# Fitting a minibinder to a CYTH domain-containing protein

How can a small helical binder cover a surface where acids and bases lie among aromatic and aliphatic side chains? It must pair charges, keep like charges apart and shield nonpolar patches all at once. That is the problem posed by this CYTH domain-containing protein from Actinomycetes.

Target: MVSKCEVLLRDWLVDEGGARVDIDYQAIHRAGRVKVWLMRGEERKSVHLPREVSFAMDDIRDTQVDPHRGAWLYSHFWMEAAEGVLHQDADWMREPVISASPIVGADAVVELEYYPRDPEWIPEWMAAKIAEYHEEEARESQKADTEAAQAEGNGADEPSSGRGGRSAIE

Starting binder: NRRRRRWRFRLLRRYFLRFLEDSGREDDDFEYQFRRFVRAFREFLEEALPEVENPDERETIEEQIEILESDPDTVFDFLYRIFVR

All structures and binding effects here are computed predictions, presumably reasonable but not measured.

The binder starts with helix 1 along the target's Asp107, Val110 and Glu113, and helix 2 across the target's Arg30, Phe55 and Asp58. Each variant is made from the best design so far and compared with it. Only improvements are carried forward.

## Y32F/R39E

What is the predicted effect of Y32F/R39E on binding? Negative. In helix 2, Phe32 still packs against the target but lacks the hydroxyl that bonded to its Asp58. Glu39 gives up arginine's salt bridge to the target's Asp59. Either loss could be responsible.

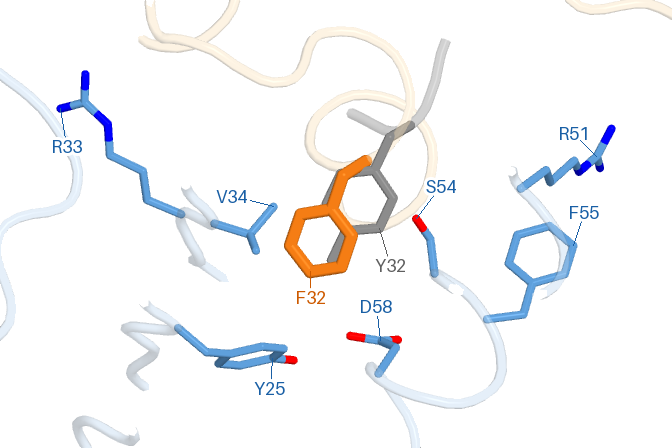
Y32F near the target's Tyr25, Val34, Ser54 and Asp58, with the old side chain gray, the new one orange and target residues blue. Each close-up shows one of several predicted models, with close polar atoms joined by dashes; the text goes by what most predictions agree on, which may be fewer bonds.

## L12Y

Should L12Y go into the next round of affinity maturation? Yes; it is predicted to boost binding, and it is kept. Leu12, in helix 1, has no steady target contact, whereas tyrosine just reaches the target's His29 and Arg30. The longer aromatic side chain may help cover that loop, though the contact is light.

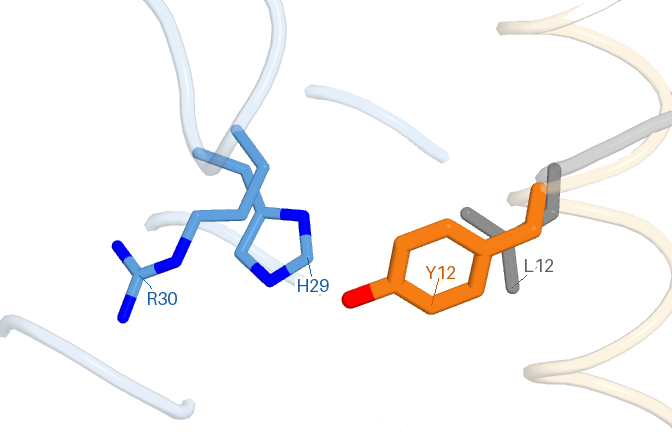
L12Y beside the target's His29 and Arg30.

## Y12K/Q33M

How does Y12K/Q33M compare with the best design so far? It is predicted to fall far short. Lys12 puts a positive charge where tyrosine approached the target's Arg30. Met33, in helix 2, cannot reproduce glutamine's hydrogen bond to the backbone of the target's Gly32. The model finds no reliable docking arrangement, so both explanations are conjecture.

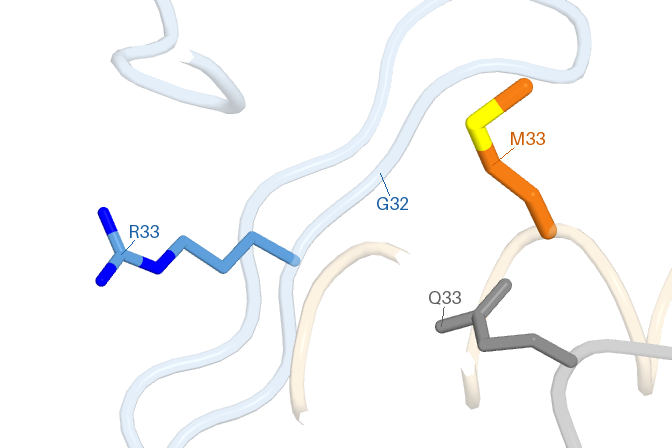
Q33M with the target's Gly32 and Arg33.

## E47R

What does E47R do to predicted binding? It weakens it. Glu47, in helix 2, grazes the target's Tyr114. Arginine packs against that ring but also comes close to the target's Arg30, and the repulsion plausibly outweighs the packing.

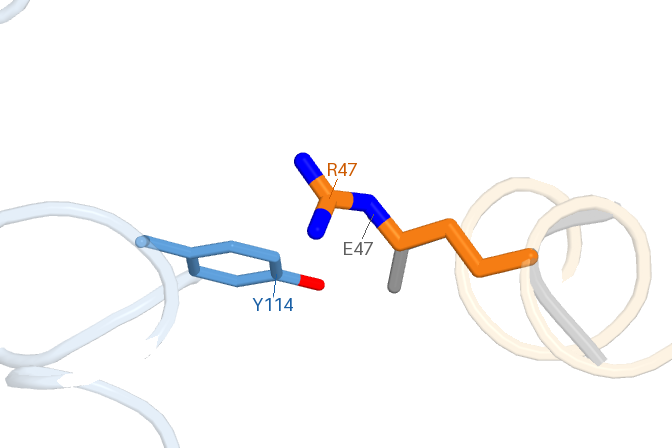
E47R near the target's Tyr114, with the old binder laid onto the new pose.

## W7V

Does W7V belong in the next round? Yes; modelled binding improves, and valine is kept. In helix 1, Trp7 lies against the target's Ala106, Val109, Val110 and Tyr133, hydrogen bonding to the last. Valine only brushes Val110 and Tyr133, so its own contacts do not explain the gain. The binder's Leu11 now packs against the target's His29, Ala106 and Asp107, suggesting that the rigid indole hindered the helix from settling.

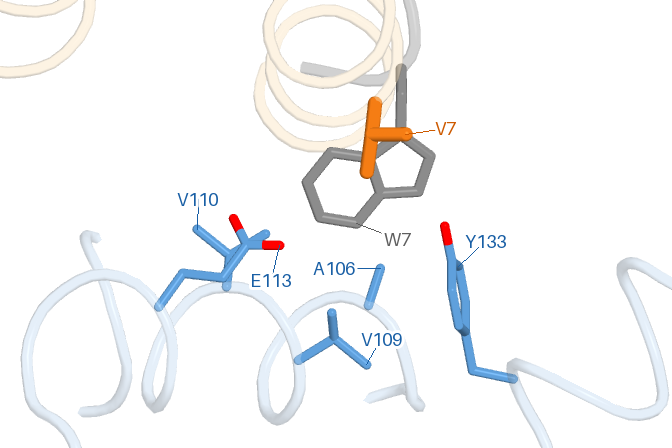
W7V among the target's Ala106, Val109, Val110, Glu113 and Tyr133.

## R25K/D27L

How does R25K/D27L measure up? It probably matches the best design so far in predicted binding. Arg25, late in helix 1, skims the target's Ala100, and Asp27, in the following loop, skims the target's His48. Neither replacement makes a steady contact, but there was apparently little to lose.

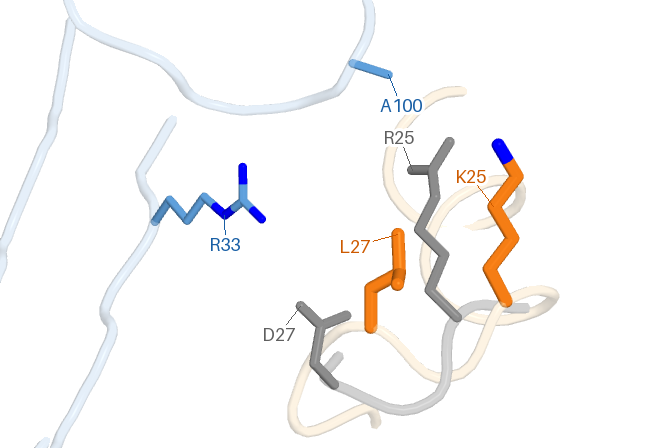
D27L and R25K with the target's Arg33 and Ala100.

## V7R/R35L

What is the computed effect of V7R/R35L on binding? Positive. Both replacements are carried forward. Where valine made only glancing contact, Arg7 packs against the target's Val109 and Tyr133, hydrogen bonds to that tyrosine and forms a salt bridge with the target's Glu113. In helix 2, Leu35 keeps arginine's packing against the target's Arg51 and Phe55 while removing a positive charge beside Arg51. Both make chemical sense, and their shares cannot be separated.

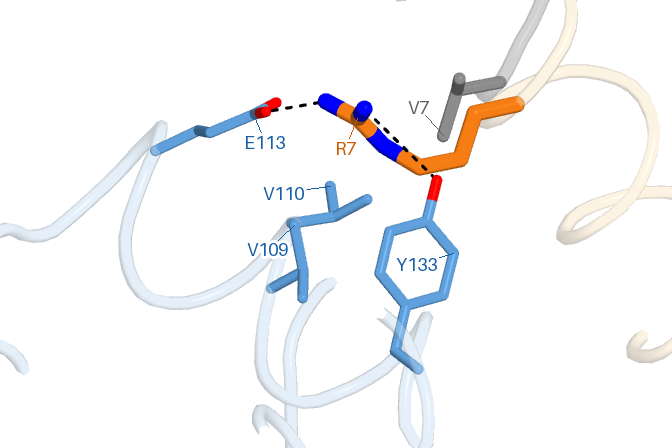
V7R among the target's Val109, Val110, Glu113 and Tyr133.

## I82L

Should I82L advance? It is optional; predicted binding seems unaffected, so isoleucine stays. Ile82, in helix 4, only grazes the target's Arg166, and leucine has no lasting contact. The position appears peripheral.

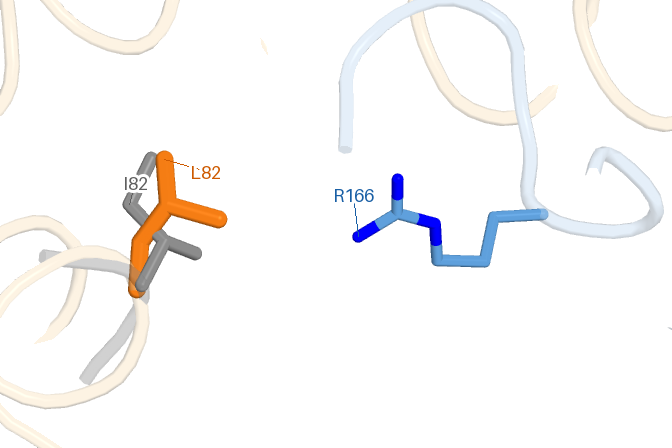
I82L near the target's Arg166.

## D29G/E31L

How does D29G/E31L fare against the best design so far? It is predicted to underperform. In the binder's loop, Gly29 loses most of aspartate's contact with the target's His48. Early in helix 2, Leu31 trades a salt bridge with the target's Arg51 for plain packing. Removing two acids beside a basic patch may be the cost, but neither is isolated here.

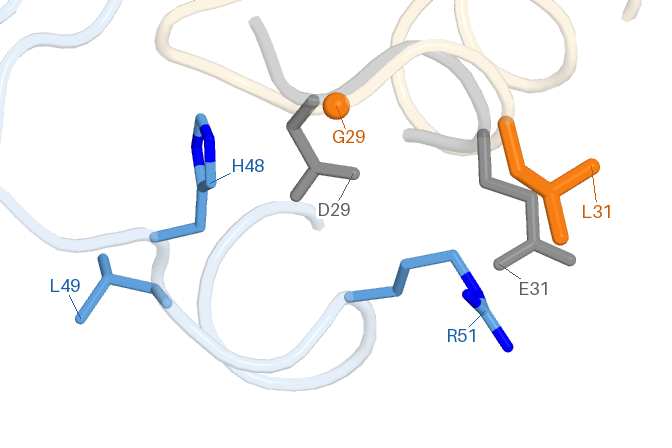
D29G and E31L near the target's His48, Leu49 and Arg51.

## D29P

What is the expected effect of D29P on binding? Strongly negative. Proline packs against the target's His48 just as aspartate does, yet the binder's Tyr12 and Tyr15 both lose the target's Arg30, and Tyr12 also loses His29. Besides removing a charge, proline restricts the backbone, which may disturb how the two helices sit.

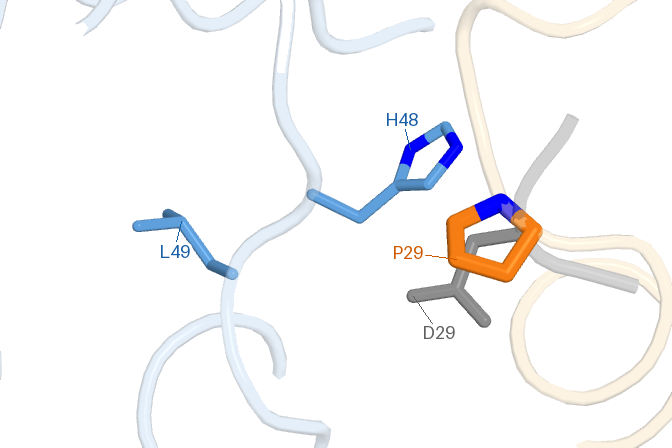
D29P beside the target's His48 and Leu49.

## A48S

Is A48S worth taking forward? It is optional; modelled binding is about the same, so alanine stays. Either small side chain at this helix 2 position just touches the target's Ile169, and the added hydroxyl finds no target partner.

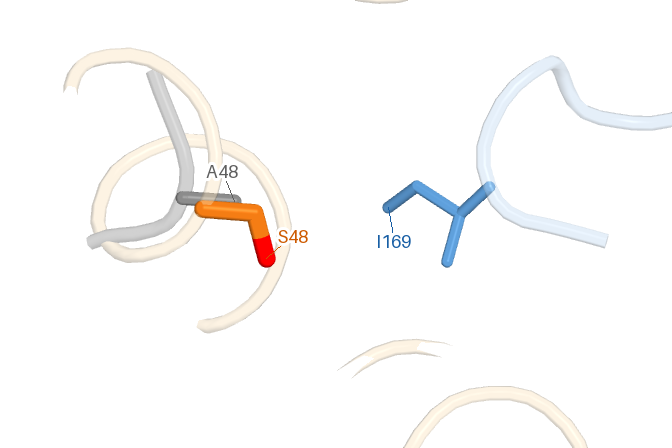
A48S near the target's Ile169.

## L35F

Where does L35F stand relative to the best design so far? It is predicted to be about level. Phenylalanine, like leucine, packs against the target's Arg51 and Phe55. This spot seems to accept either nonpolar shape, with no reward for extra bulk.

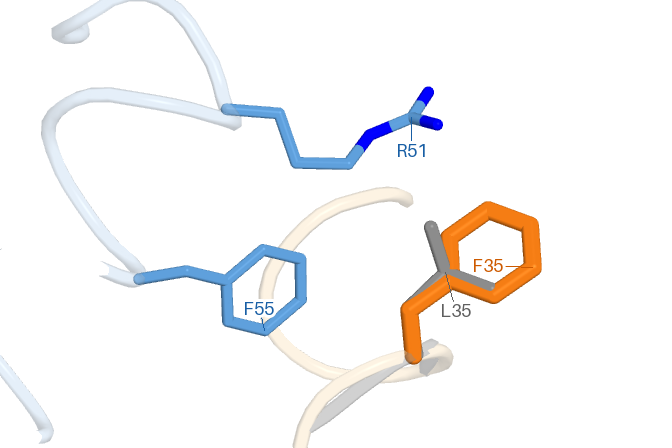
L35F against the target's Arg51 and Phe55.

## D27H/R36K

What is the predicted effect of D27H/R36K on binding? Neutral. His27 loses the loop's backbone hydrogen bond to the target's His48. In helix 2, Lys36 exchanges arginine's hydrogen bond to the backbone of the target's Arg30 for packing on its Ala31. The salt bridge to the target's Asp58 survives, and may be what matters most.

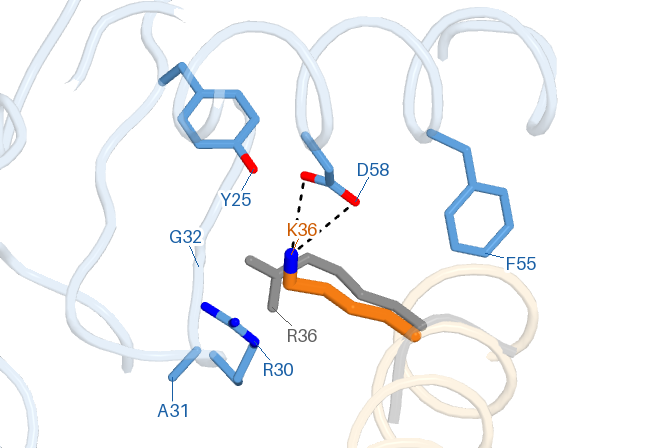
R36K among the target's Arg30, Ala31, Gly32 and Asp58.

## E57K

Should E57K join the next round? It is optional; computed binding hardly changes, so glutamate stays. Glu57, in helix 3, brushes the target's Ala168. Lysine also brushes the target's Glu170 but forms no salt bridge, which may be why reversing the charge gains nothing.

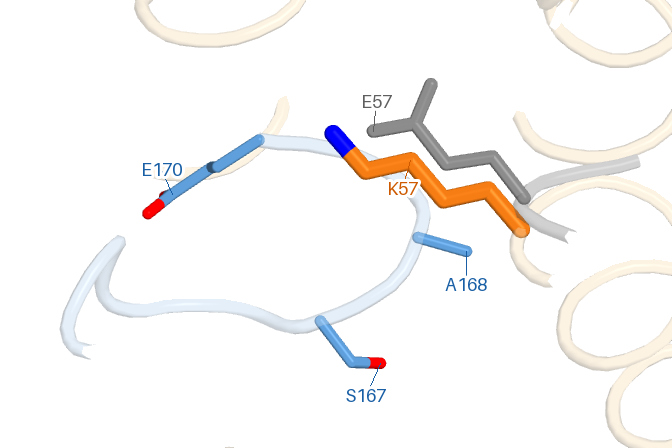
E57K near the target's Ser167, Ala168 and Glu170.

## D29Y

How does D29Y compare with the best design so far? It probably binds less well, by prediction. Tyrosine keeps the packing on the target's His48, but the binder's Asp27 loses its backbone hydrogen bond to that residue. Glycine, proline and tyrosine all lack aspartate's small acidic group, which may shape this loop or suit the basic surface nearby.

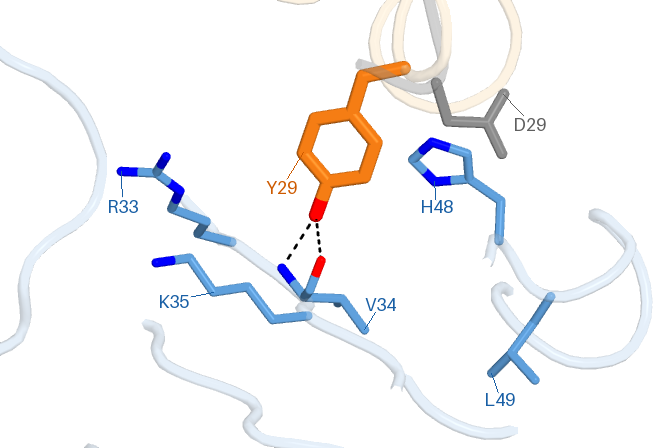
D29Y with the target's Arg33, Val34, Lys35, His48 and Leu49.

## F9Y

What is the modelled effect of F9Y on binding? Neutral. Phe9, in helix 1, packs against Ser167, Ile169 and Glu170 in the target's C-terminal tail, while tyrosine holds no steady contact. That packing therefore seems to contribute little.

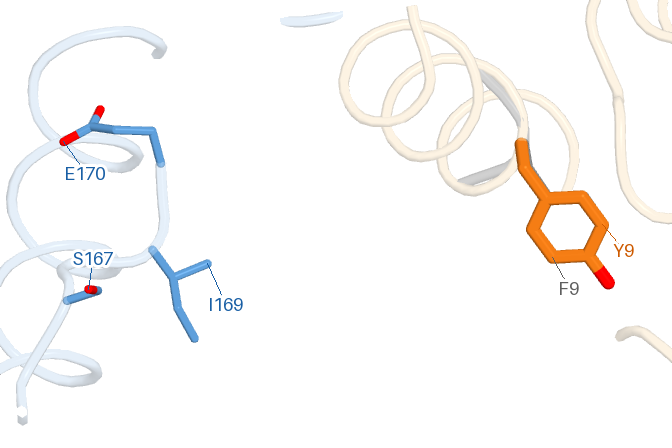
F9Y near the target's Ser167, Ile169 and Glu170.

## E31D

Should E31D be taken further? It is optional; predicted binding seems unchanged, so glutamate stays. Aspartate is a carbon shorter but keeps the salt bridge to the target's Arg51, suggesting that the exact length is unimportant.

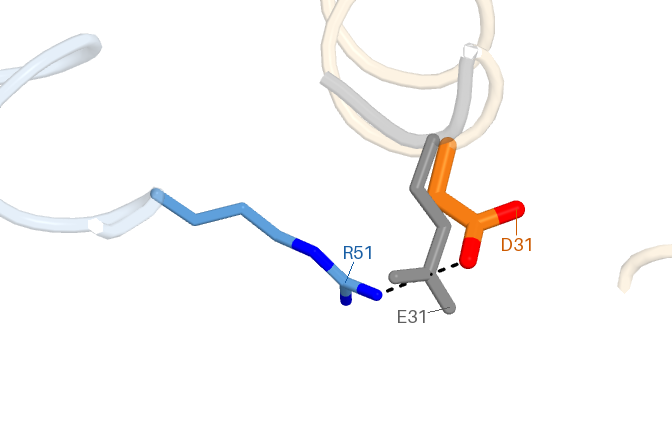
E31D beside the target's Arg51.

## What the predictions favor

The best design overall comes from the V7R/R35L variant and differs from the start by W7R/L12Y/R35L. It is predicted to bind far better than the starting binder, with a confidently modelled interface.

Final binder: NRRRRRRRFRLYRRYFLRFLEDSGREDDDFEYQFLRFVRAFREFLEEALPEVENPDERETIEEQIEILESDPDTVFDFLYRIFVR

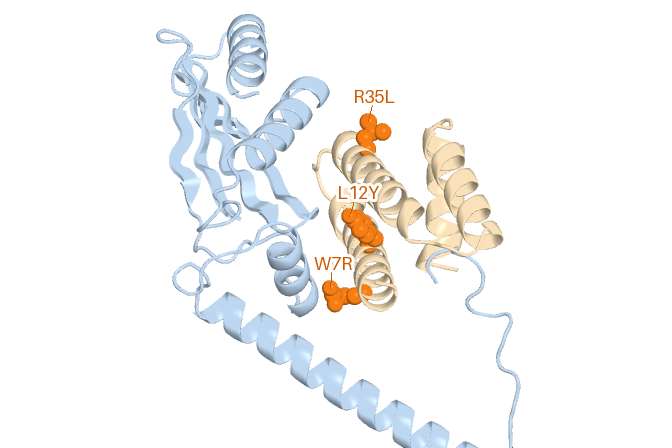
The final complex, with the target pale blue, the binder pale orange and side chains that differ from the start as orange spheres.

On helix 1, the predictions favor arginines facing the target's acids: binder positions 4, 7 and 8 meet Glu113, while 3 meets Glu137 and 18 meets Asp107. Leu11 covers the target's Ala106 and Val110, and tyrosines at 12 and 15 lie against its His29 and Arg30.

On helix 2, they favor an acid at 31 and leucine or phenylalanine at 35, both facing the target's Arg51. Tyr32 and a base at 36 engage the target's Asp58, and Arg39 pairs with its Asp59. Much of this rests on paired replacements or on contacts never varied.

The predictions argue against tryptophan at binder position 7, arginine at 47 near the target's Arg30, and replacing the binder's Asp29, above all with proline. The pairs Y32F/R39E and especially Y12K/Q33M are also disfavored. Binder positions 9, 25, 27, 48, 57 and 82 appear tolerant of the replacements tried, with little gain expected from them.